Client: A leucine on a helix, with a phenylalanine beside it, marks the site on my target, the probable mitochondrial tetraacyldisaccharide 4'-kinase (LPXK) of Arabidopsis thaliana.

The target sequence is: IASSLYGVALQIRRSLYRYSLLQKHRLPVPVISVGNLSWGGNGKTPMVEYISQFLVDSGLTPLILTRGYAGGDEVKMLERHLRGGPVKIGVGANRAATAALFLDKYGCVDSSSLRSFFDLHERAQVWTISEKIGCIILDDGMQHWSLSRDLEIVMLNGLNPWGNGHLMPHGPLREPLLALERADVAVVHHVDLITKQSLRDIENMIQGFKKSIPIFYSKMVPKYLFDVKNARSHVALEALRCASVLCVSAIGSADAFVKSIEMTGAHYVDRLDFSDHHLFEAEDVETMSRRAKGLEHKSNCKPIIVVTEKDYDRDPEILKCLDSYTVLVLCSELQITPILETDVDSFNYTLMKALAAKFYVSS

The starting nanobody, numbered sequentially rather than by an antibody scheme, is: QVQLVESGGGVVQPGRSLRLSCAASGFTFSDYWMGWYRQAPGKQRELVASISSGGDYINYADSVKGRFTISRDNSKNTMYLQMNSLKPEDTAVYYCARVQVYETSGKYEVFDYWGQGTQVTVSS

Folding the sequences together gives this model.
Amino acid sequence: IASSLYGVALQIRRSLYRYSLLQKHRLPVPVISVGNLSWGGNGKTPMVEYISQFLVDSGLTPLILTRGYAGGDEVKMLERHLRGGPVKIGVGANRAATAALFLDKYGCVDSSSLRSFFDLHERAQVWTISEKIGCIILDDGMQHWSLSRDLEIVMLNGLNPWGNGHLMPHGPLREPLLALERADVAVVHHVDLITKQSLRDIENMIQGFKKSIPIFYSKMVPKYLFDVKNARSHVALEALRCASVLCVSAIGSADAFVKSIEMTGAHYVDRLDFSDHHLFEAEDVETMSRRAKGLEHKSNCKPIIVVTEKDYDRDPEILKCLDSYTVLVLCSELQITPILETDVDSFNYTLMKALAAKFYVSS
Amino acid sequence: QVQLVESGGGVVQPGRSLRLSCAASGFTFSDYWMGWYRQAPGKQRELVASISSGGDYINYADSVKGRFTISRDNSKNTMYLQMNSLKPEDTAVYYCARVQVYETSGKYEVFDYWGQGTQVTVSS
């Protein structure tokens, strides 16, 4: 069975690293890995973006490394969000080689400057950002064992954290759950969409593999919209108040999307749901137009069509064909919260503490 | 041994079209981003277009946008460049190249293997 063969290959790989038969590359700047145990990609890319922006705001220039699978909608979204800032995004099949080439091209912040930055951070002036690379972020890095990392962050989809419990191809797991022992931090994503009991069950499972692991929570929070015909536009959520809105999506969580739009105060909300991952075609655009005309008749006002970022980035051009209507893209941001009742900056502190530890490596 | 072999070049009149092909061998083609570069006599090599491993992320030089279309067929290990509305300024040797590293901003690209090139001449 293919899943059993995959499991054996993973054990052989683990043994090779454990007995030092394969070597990990060490890089001259801090390395953060953001990954997961199962397919789905839920929350990884928003977390990479969050960490990148936090580092920029703190005075460091990050380099994001990705393998560049197809360039998918998530990489397109990340590039669109980070465009115009100092963040570098490198694509290459070999992450170690990509890192080396980018560090050679742009330089890296020297170790004495990084030590000074972390030693002074709590009391110090914000450092002026160097154009040199100060930190590397591995997008989907958990299964990439050949690079040494200073912080391993594991994202878990709160809606379906374990799948059916089986490795690929039988189930969605990329590694056995025991791999949680390698995680330094766990983040349960979509906590606003699950029950408190489900959250406790997830926490108990994680702690069963690593009792002391810090666990944080995340969700996606709507922030603004932009017009499909002008991706640089910035439309406040309040523009939907008292409006007639047609929600169009091809995602797995259409109900959450529609609820987000209803919470803006829209007067009429209608929906047109396509199957998850559906690529819009000209026929679909005609369906959207017809549905919008129907809503226009019922509400006596011209509706606004709203889509998700994921749907937009799949094919930005097809949506521009809706000339008769305003089509807006709902943009959401990842919000990270601490474990109950405590300091909202706890995740950022944990991240900075882990990065600082690189400069106190024991012999 | 990595090999990239270009074909489809020639002499054409302005306004006409050509289709270039790049046959790849010696590596897993579907794992790599690929690009077309060109070099006019006396000028430096310049990017024409690049395409992601799956074909869904594409970048064009401003001078060719709307006229040229890059594509790839991973089942045939082949990349294509459809060049429409050709101008005398498009006259150059066109090279197929394999991307080692690509920065999404377009500011940094490293290519580790190049083809021998194919001549495209646009003249009346």

How do they meet?

Consultant: Every structure and outcome here is a computed prediction, untested by experiment. The binder's CDR3 lies against the target helix bearing Leu101, Phe102 and Tyr106, and forms backbone hydrogen bonds with a target strand at Ile89 and Val91. CDR1 and CDR2 reach the target loop around Gly68.

Client: Is the Q100M/T104N variant better, worse or a tie?

Consultant: Far worse, by prediction. In the starting binder, Gln100 rests on target Leu101, while Thr104 sits against target Glu79 and Ile89. The variant cannot be placed reliably, so its contacts are unknown. Threonine suits an extended backbone better than asparagine does, which may matter, but neither mutation is isolated. The start remains our template, the design we build on.

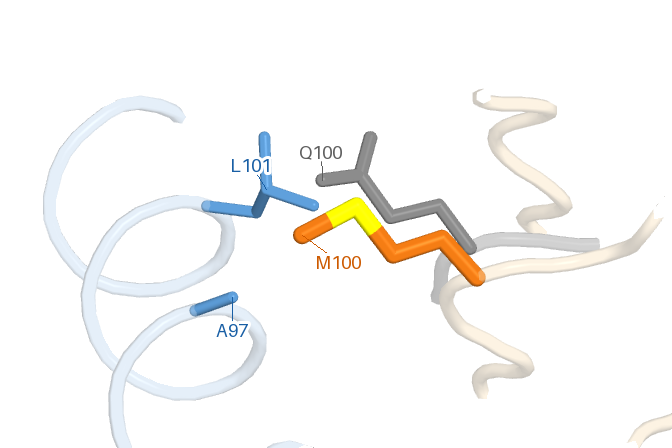
Binder mutation Q100M is shown with target Ala97 and Leu101, the old side chain gray, the new one orange and target residues blue. Here and below, any dashes link polar atoms that lie close in one sampled model; the description keeps to bonds found in a majority of the models.

Client: Does W33Y make the binder stickier?

Consultant: No, it is predicted to be about equally sticky. Trp33 in CDR1 hydrogen-bonds to the backbone of target Gly68 and leans on target Val91, whereas tyrosine only grazes Gly68. Those tryptophan contacts seem to add little overall. The template stays.

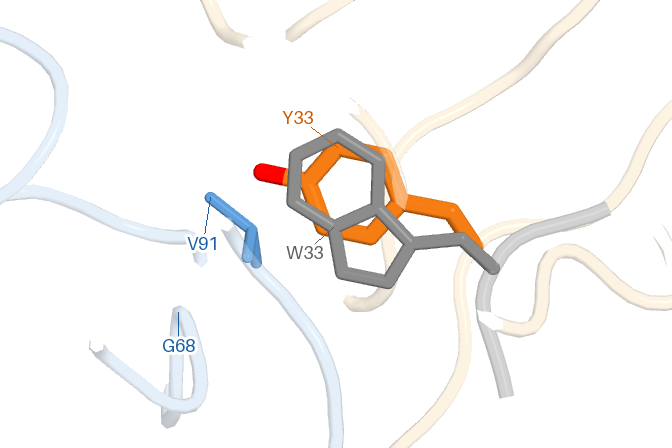
Binder mutation W33Y is shown with target Gly68 and Val91.

Client: Does W33A/S53Y outperform the template?

Consultant: Yes, it is predicted to bind better, and becomes the template. Binder Ala33 gives up the tryptophan's contacts, while Tyr53 in CDR2 settles against target Gly68, which serine only brushes. Glycine leaves its backbone exposed for a ring to cover, but the gain could come from either mutation.

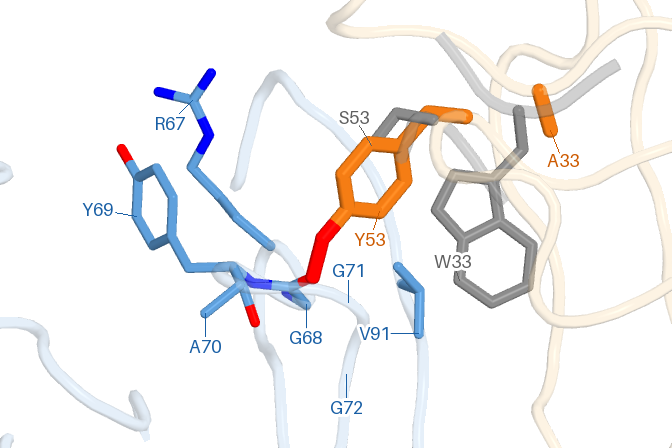
Binder mutations W33A/S53Y are shown with the target loop from Arg67 to Gly72, and Val91.

Client: What does D31E/Y53L/V101S/T104R do to the strength of the complex?

Consultant: Nothing notable in the prediction, so the template stands. Binder Glu31 keeps the salt bridge to target Arg67, and Leu53 spreads along target Gly68, Tyr69 and Ala70. Binder Arg104 adds salt bridges to target Asp73 and Glu79. However, binder Ser101, though hydrogen-bonded to target Thr98, loses valine's packing against target Leu101 and Phe102. Binder Tyr108 also loses its hydrogen bond, and binder Asp56 nears the like-charged Asp73. Gains and losses may cancel.

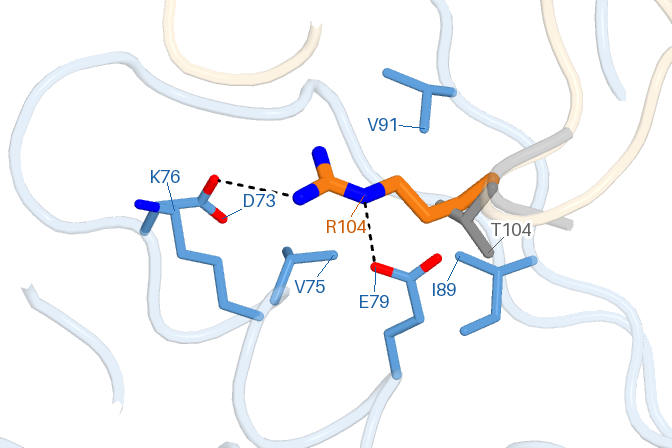
Binder mutation T104R is shown with target Asp73, Val75, Glu79 and Ile89.

Client: Does Y53S/Q100R/Y102W bind less well than the template?

Consultant: No, it is expected to bind about as well, and the template is kept. Binder Ser53 lets go of target Gly68. Binder Arg100 skims target Leu101 and its surroundings, where glutamine rests against that leucine. Binder Trp102 preserves tyrosine's packing and backbone hydrogen bond with target Val91, so the strand pairing appears to accept either ring.

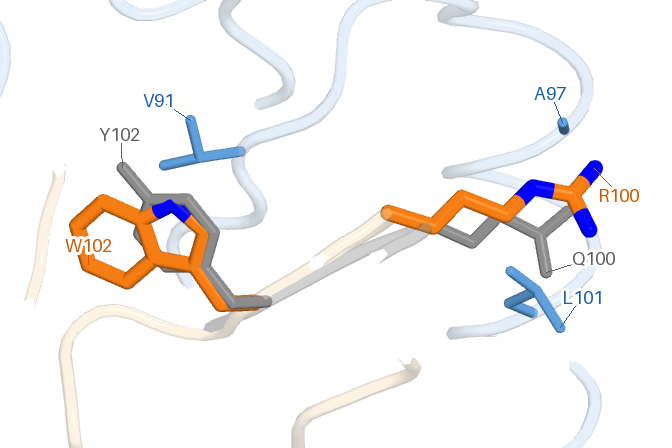
Binder mutations Q100R/Y102W are shown with target Val91, Ala97 and Leu101.

Client: Does Q100L/E103D/Y108Q strengthen the binder's hold?

Consultant: No, predicted binding gets far weaker, and the variant is dropped. In the template, all three positions meet the target helix: Gln100 touches its Leu101, Glu103 hydrogen-bonds to its Tyr106, and Tyr108 covers its Leu101, Phe102 and Lys105. No trustworthy arrangement emerges for the variant. Shortening the acid and removing the ring could loosen this patch, though the blame cannot be divided.

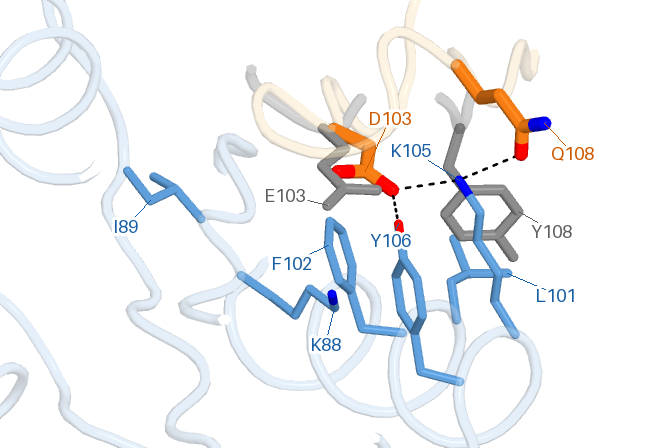
Binder mutations E103D/Y108Q are shown with target Leu101, Phe102, Lys105 and Tyr106.

Client: How would you tag S50L/Y53S/Y57T/Y102W/E109R: better, worse or tie?

Consultant: Slightly better, as computed, and all five mutations enter the template. Binder Thr57 gains contact with target Lys76 as binder Asp56 loses its packing there. Binder Ser53 merely brushes target Tyr69 instead of covering Gly68, and Trp102 keeps the hold on target Val91. Binder positions 50 and 109 have no lasting target contact before or after. No single mutation can take the credit.

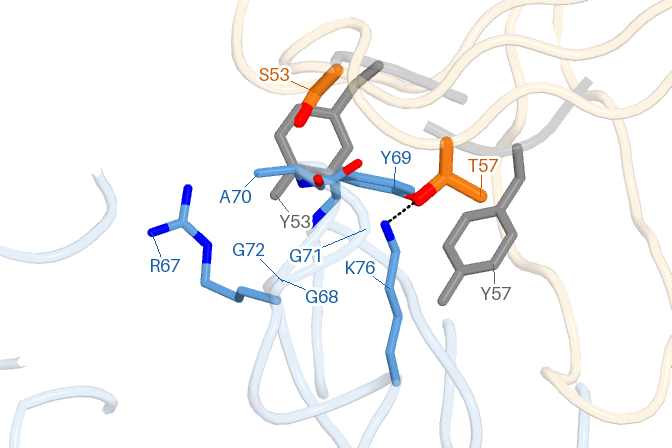
Binder mutations Y53S/Y57T are shown with target Arg67 through Gly72, and Lys76.

Client: Does T104R alone make the binder stickier?

Consultant: No, it is predicted to be far less sticky, and is not kept. Like threonine, arginine keeps the backbone bond to target Ile89, and it adds a salt bridge to target Glu79 and packing against Val75 and Val91. These contacts do not explain the drop. The earlier tie involving Arg104 has different companion mutations and another template, so context may matter.

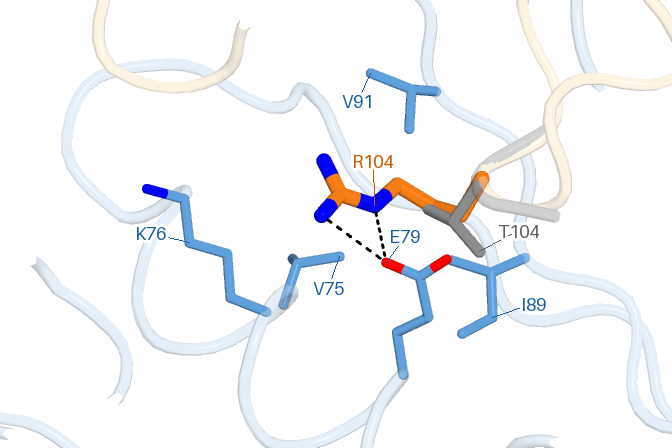
Binder mutation T104R is shown with target Val75, Glu79, Ile89 and Val91.

Client: Does S53F outperform the template at binding?

Consultant: No, they are predicted to perform alike, so serine stays. Binder Phe53 lies against target Gly68 and Val91, replacing a faint touch on Tyr69. Covering this loop with a ring is apparently not enough by itself.

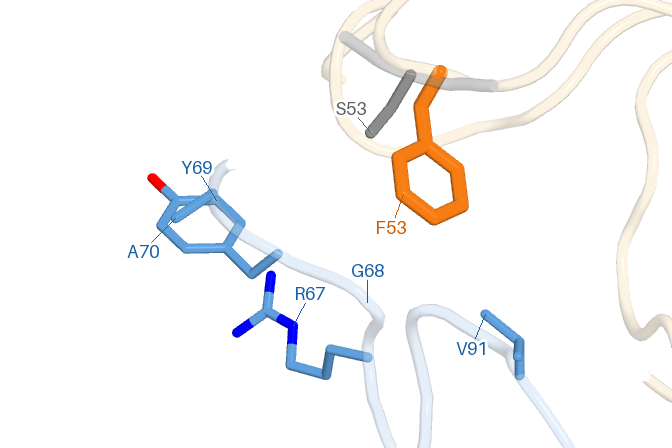
Binder mutation S53F is shown with target Arg67 through Ala70, and Val91.

Client: What does W102Y do to the strength of the complex?

Consultant: It strengthens the modelled complex, and tyrosine returns to the template. Both residues at this CDR3 position press against target Val91 and share a backbone hydrogen bond with it, so the contacts leave the improvement unexplained.

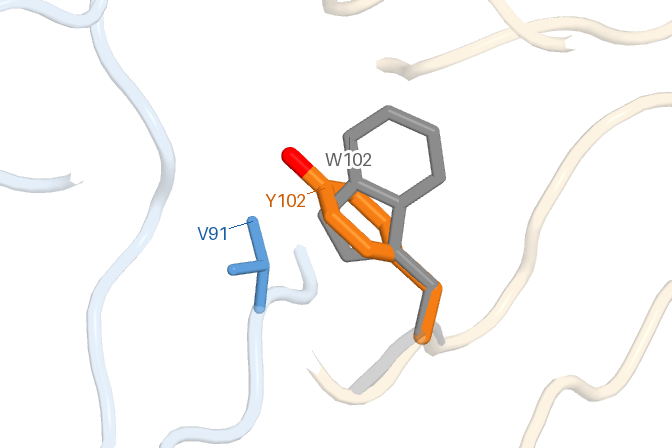
Binder mutation W102Y is shown with target Val91.

Client: Does G35A/Y102W bind less well than the template?

Consultant: No, it is predicted to bind slightly better, and both mutations carry forward. Binder Trp102 keeps the same contacts with target Val91, and position 35 in CDR1 makes no stable target contact either way. Since tyrosine beats tryptophan when binder Gly35 is present, Ala35 probably supplies the benefit, perhaps by steadying the nanobody or changing which ring fits best.

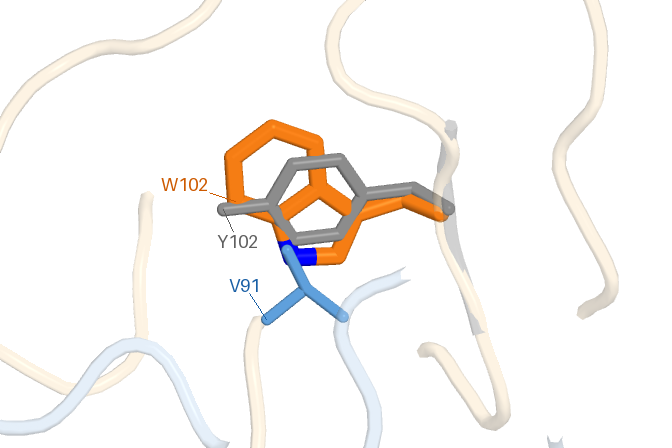
Binder mutation Y102W is shown with target Val91.

Client: Does V110A strengthen the hold on the target?

Consultant: No, predicted binding gets weaker, so valine stays. Val110 in CDR3 nestles against target Leu101, which alanine scarcely reaches. Binder Tyr108 also loses its hydrogen bond to that leucine's backbone, and binder Asp31 its salt bridge to target Arg67. New hydrogen bonds from binder Asp56 to target Gly72 and Lys76 seem not to compensate. Valine's nonpolar bulk may help seat CDR3 on the helix.

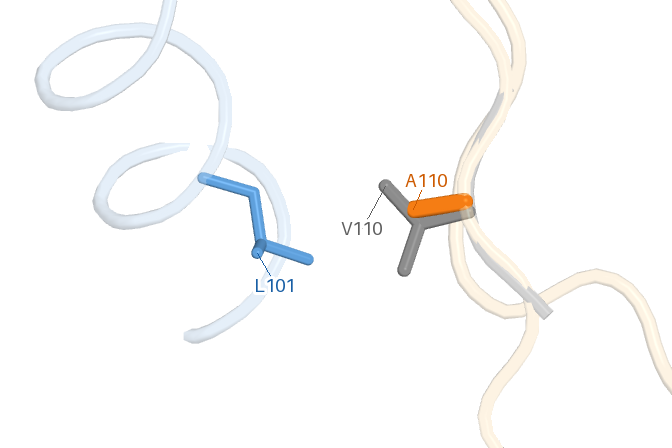
Binder mutation V110A is shown with target Leu101.

Client: Is E103Y better, worse or a tie?

Consultant: Far worse in the prediction, leaving the template unchanged. Binder Glu103 lies along target Phe102 and Tyr106 and hydrogen-bonds to the latter. With tyrosine, the binder has no dependable placement. This single mutation suggests that the spot suits a slender, flexible hydrogen-bond acceptor better than a bulky ring.

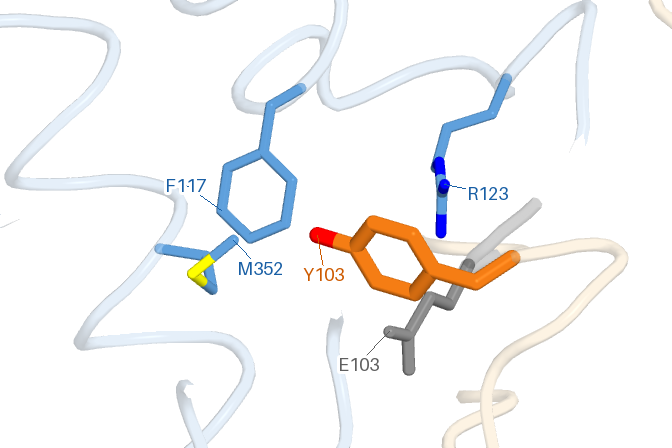
Binder mutation E103Y is shown with target Phe117, Arg123 and Met352, the old binder laid onto the new pose.

Client: Does T57Y/Q100K make the binder stickier?

Consultant: No, it is computed to be less sticky, and is set aside. Binder Thr57 has no persistent contact in this template. Tyr57 reaches target Lys76, while binder Asp56 trades its salt bridge with that lysine for a backbone hydrogen bond. Binder Lys100 still rests on target Leu101, as glutamine does. The lost bridge or the new charge beside a nonpolar residue could be responsible.

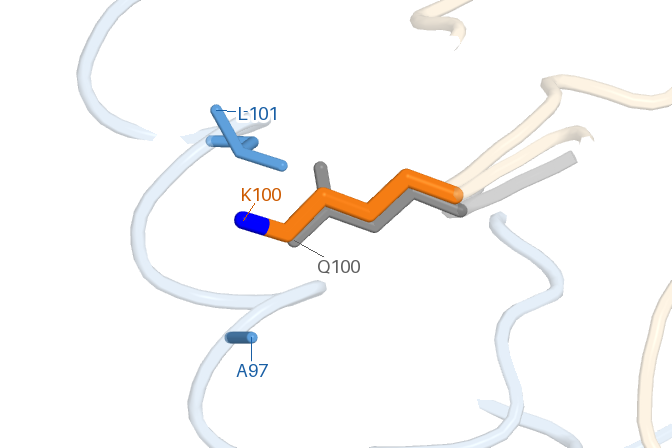
Binder mutation Q100K is shown with target Ala97 and Leu101.

Client: Which design comes out best overall?

Consultant: The one carrying W33A/G35A/S50L/Y57T/Y102W/E109R. It is predicted to bind far better than the start, with a confidently modelled interface.

Its sequence is: QVQLVESGGGVVQPGRSLRLSCAASGFTFSDYAMAWYRQAPGKQRELVALISSGGDTINYADSVKGRFTISRDNSKNTMYLQMNSLKPEDTAVYYCARVQVWETSGKYRVFDYWGQGTQVTVSS

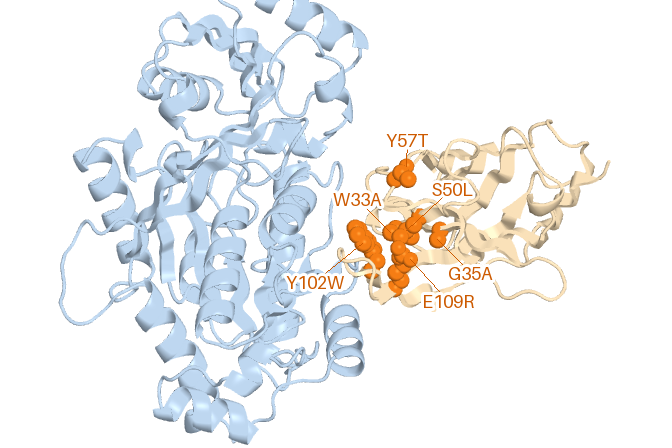
The whole final complex is shown with the target pale blue, the binder pale orange and side chains that differ from the start as orange spheres.

Client: What does this target want from a binder?

Consultant: The predictions favor a CDR3 that covers the helix and pairs with the strand. Around target Leu101 and Phe102, that means nonpolar Val101 and Val110, aromatic Tyr108 and neutral Gln100 on the binder, with Glu103 reaching target Tyr106. Along the strand, they favor an aromatic residue at binder position 102 and a compact threonine at 104. At the edges, binder Asp31 and Asp56 pair with target Arg67 and Lys76, while binder positions 33 and 53 can stay small.

They disfavor a ring at binder position 103, trimming 110 to alanine, and introducing arginine alone at 104. Position 100 deserves caution, although it never changes in isolation. Extra contacts do not guarantee better predicted binding, and a position without target contact, such as binder Ala35, may still help.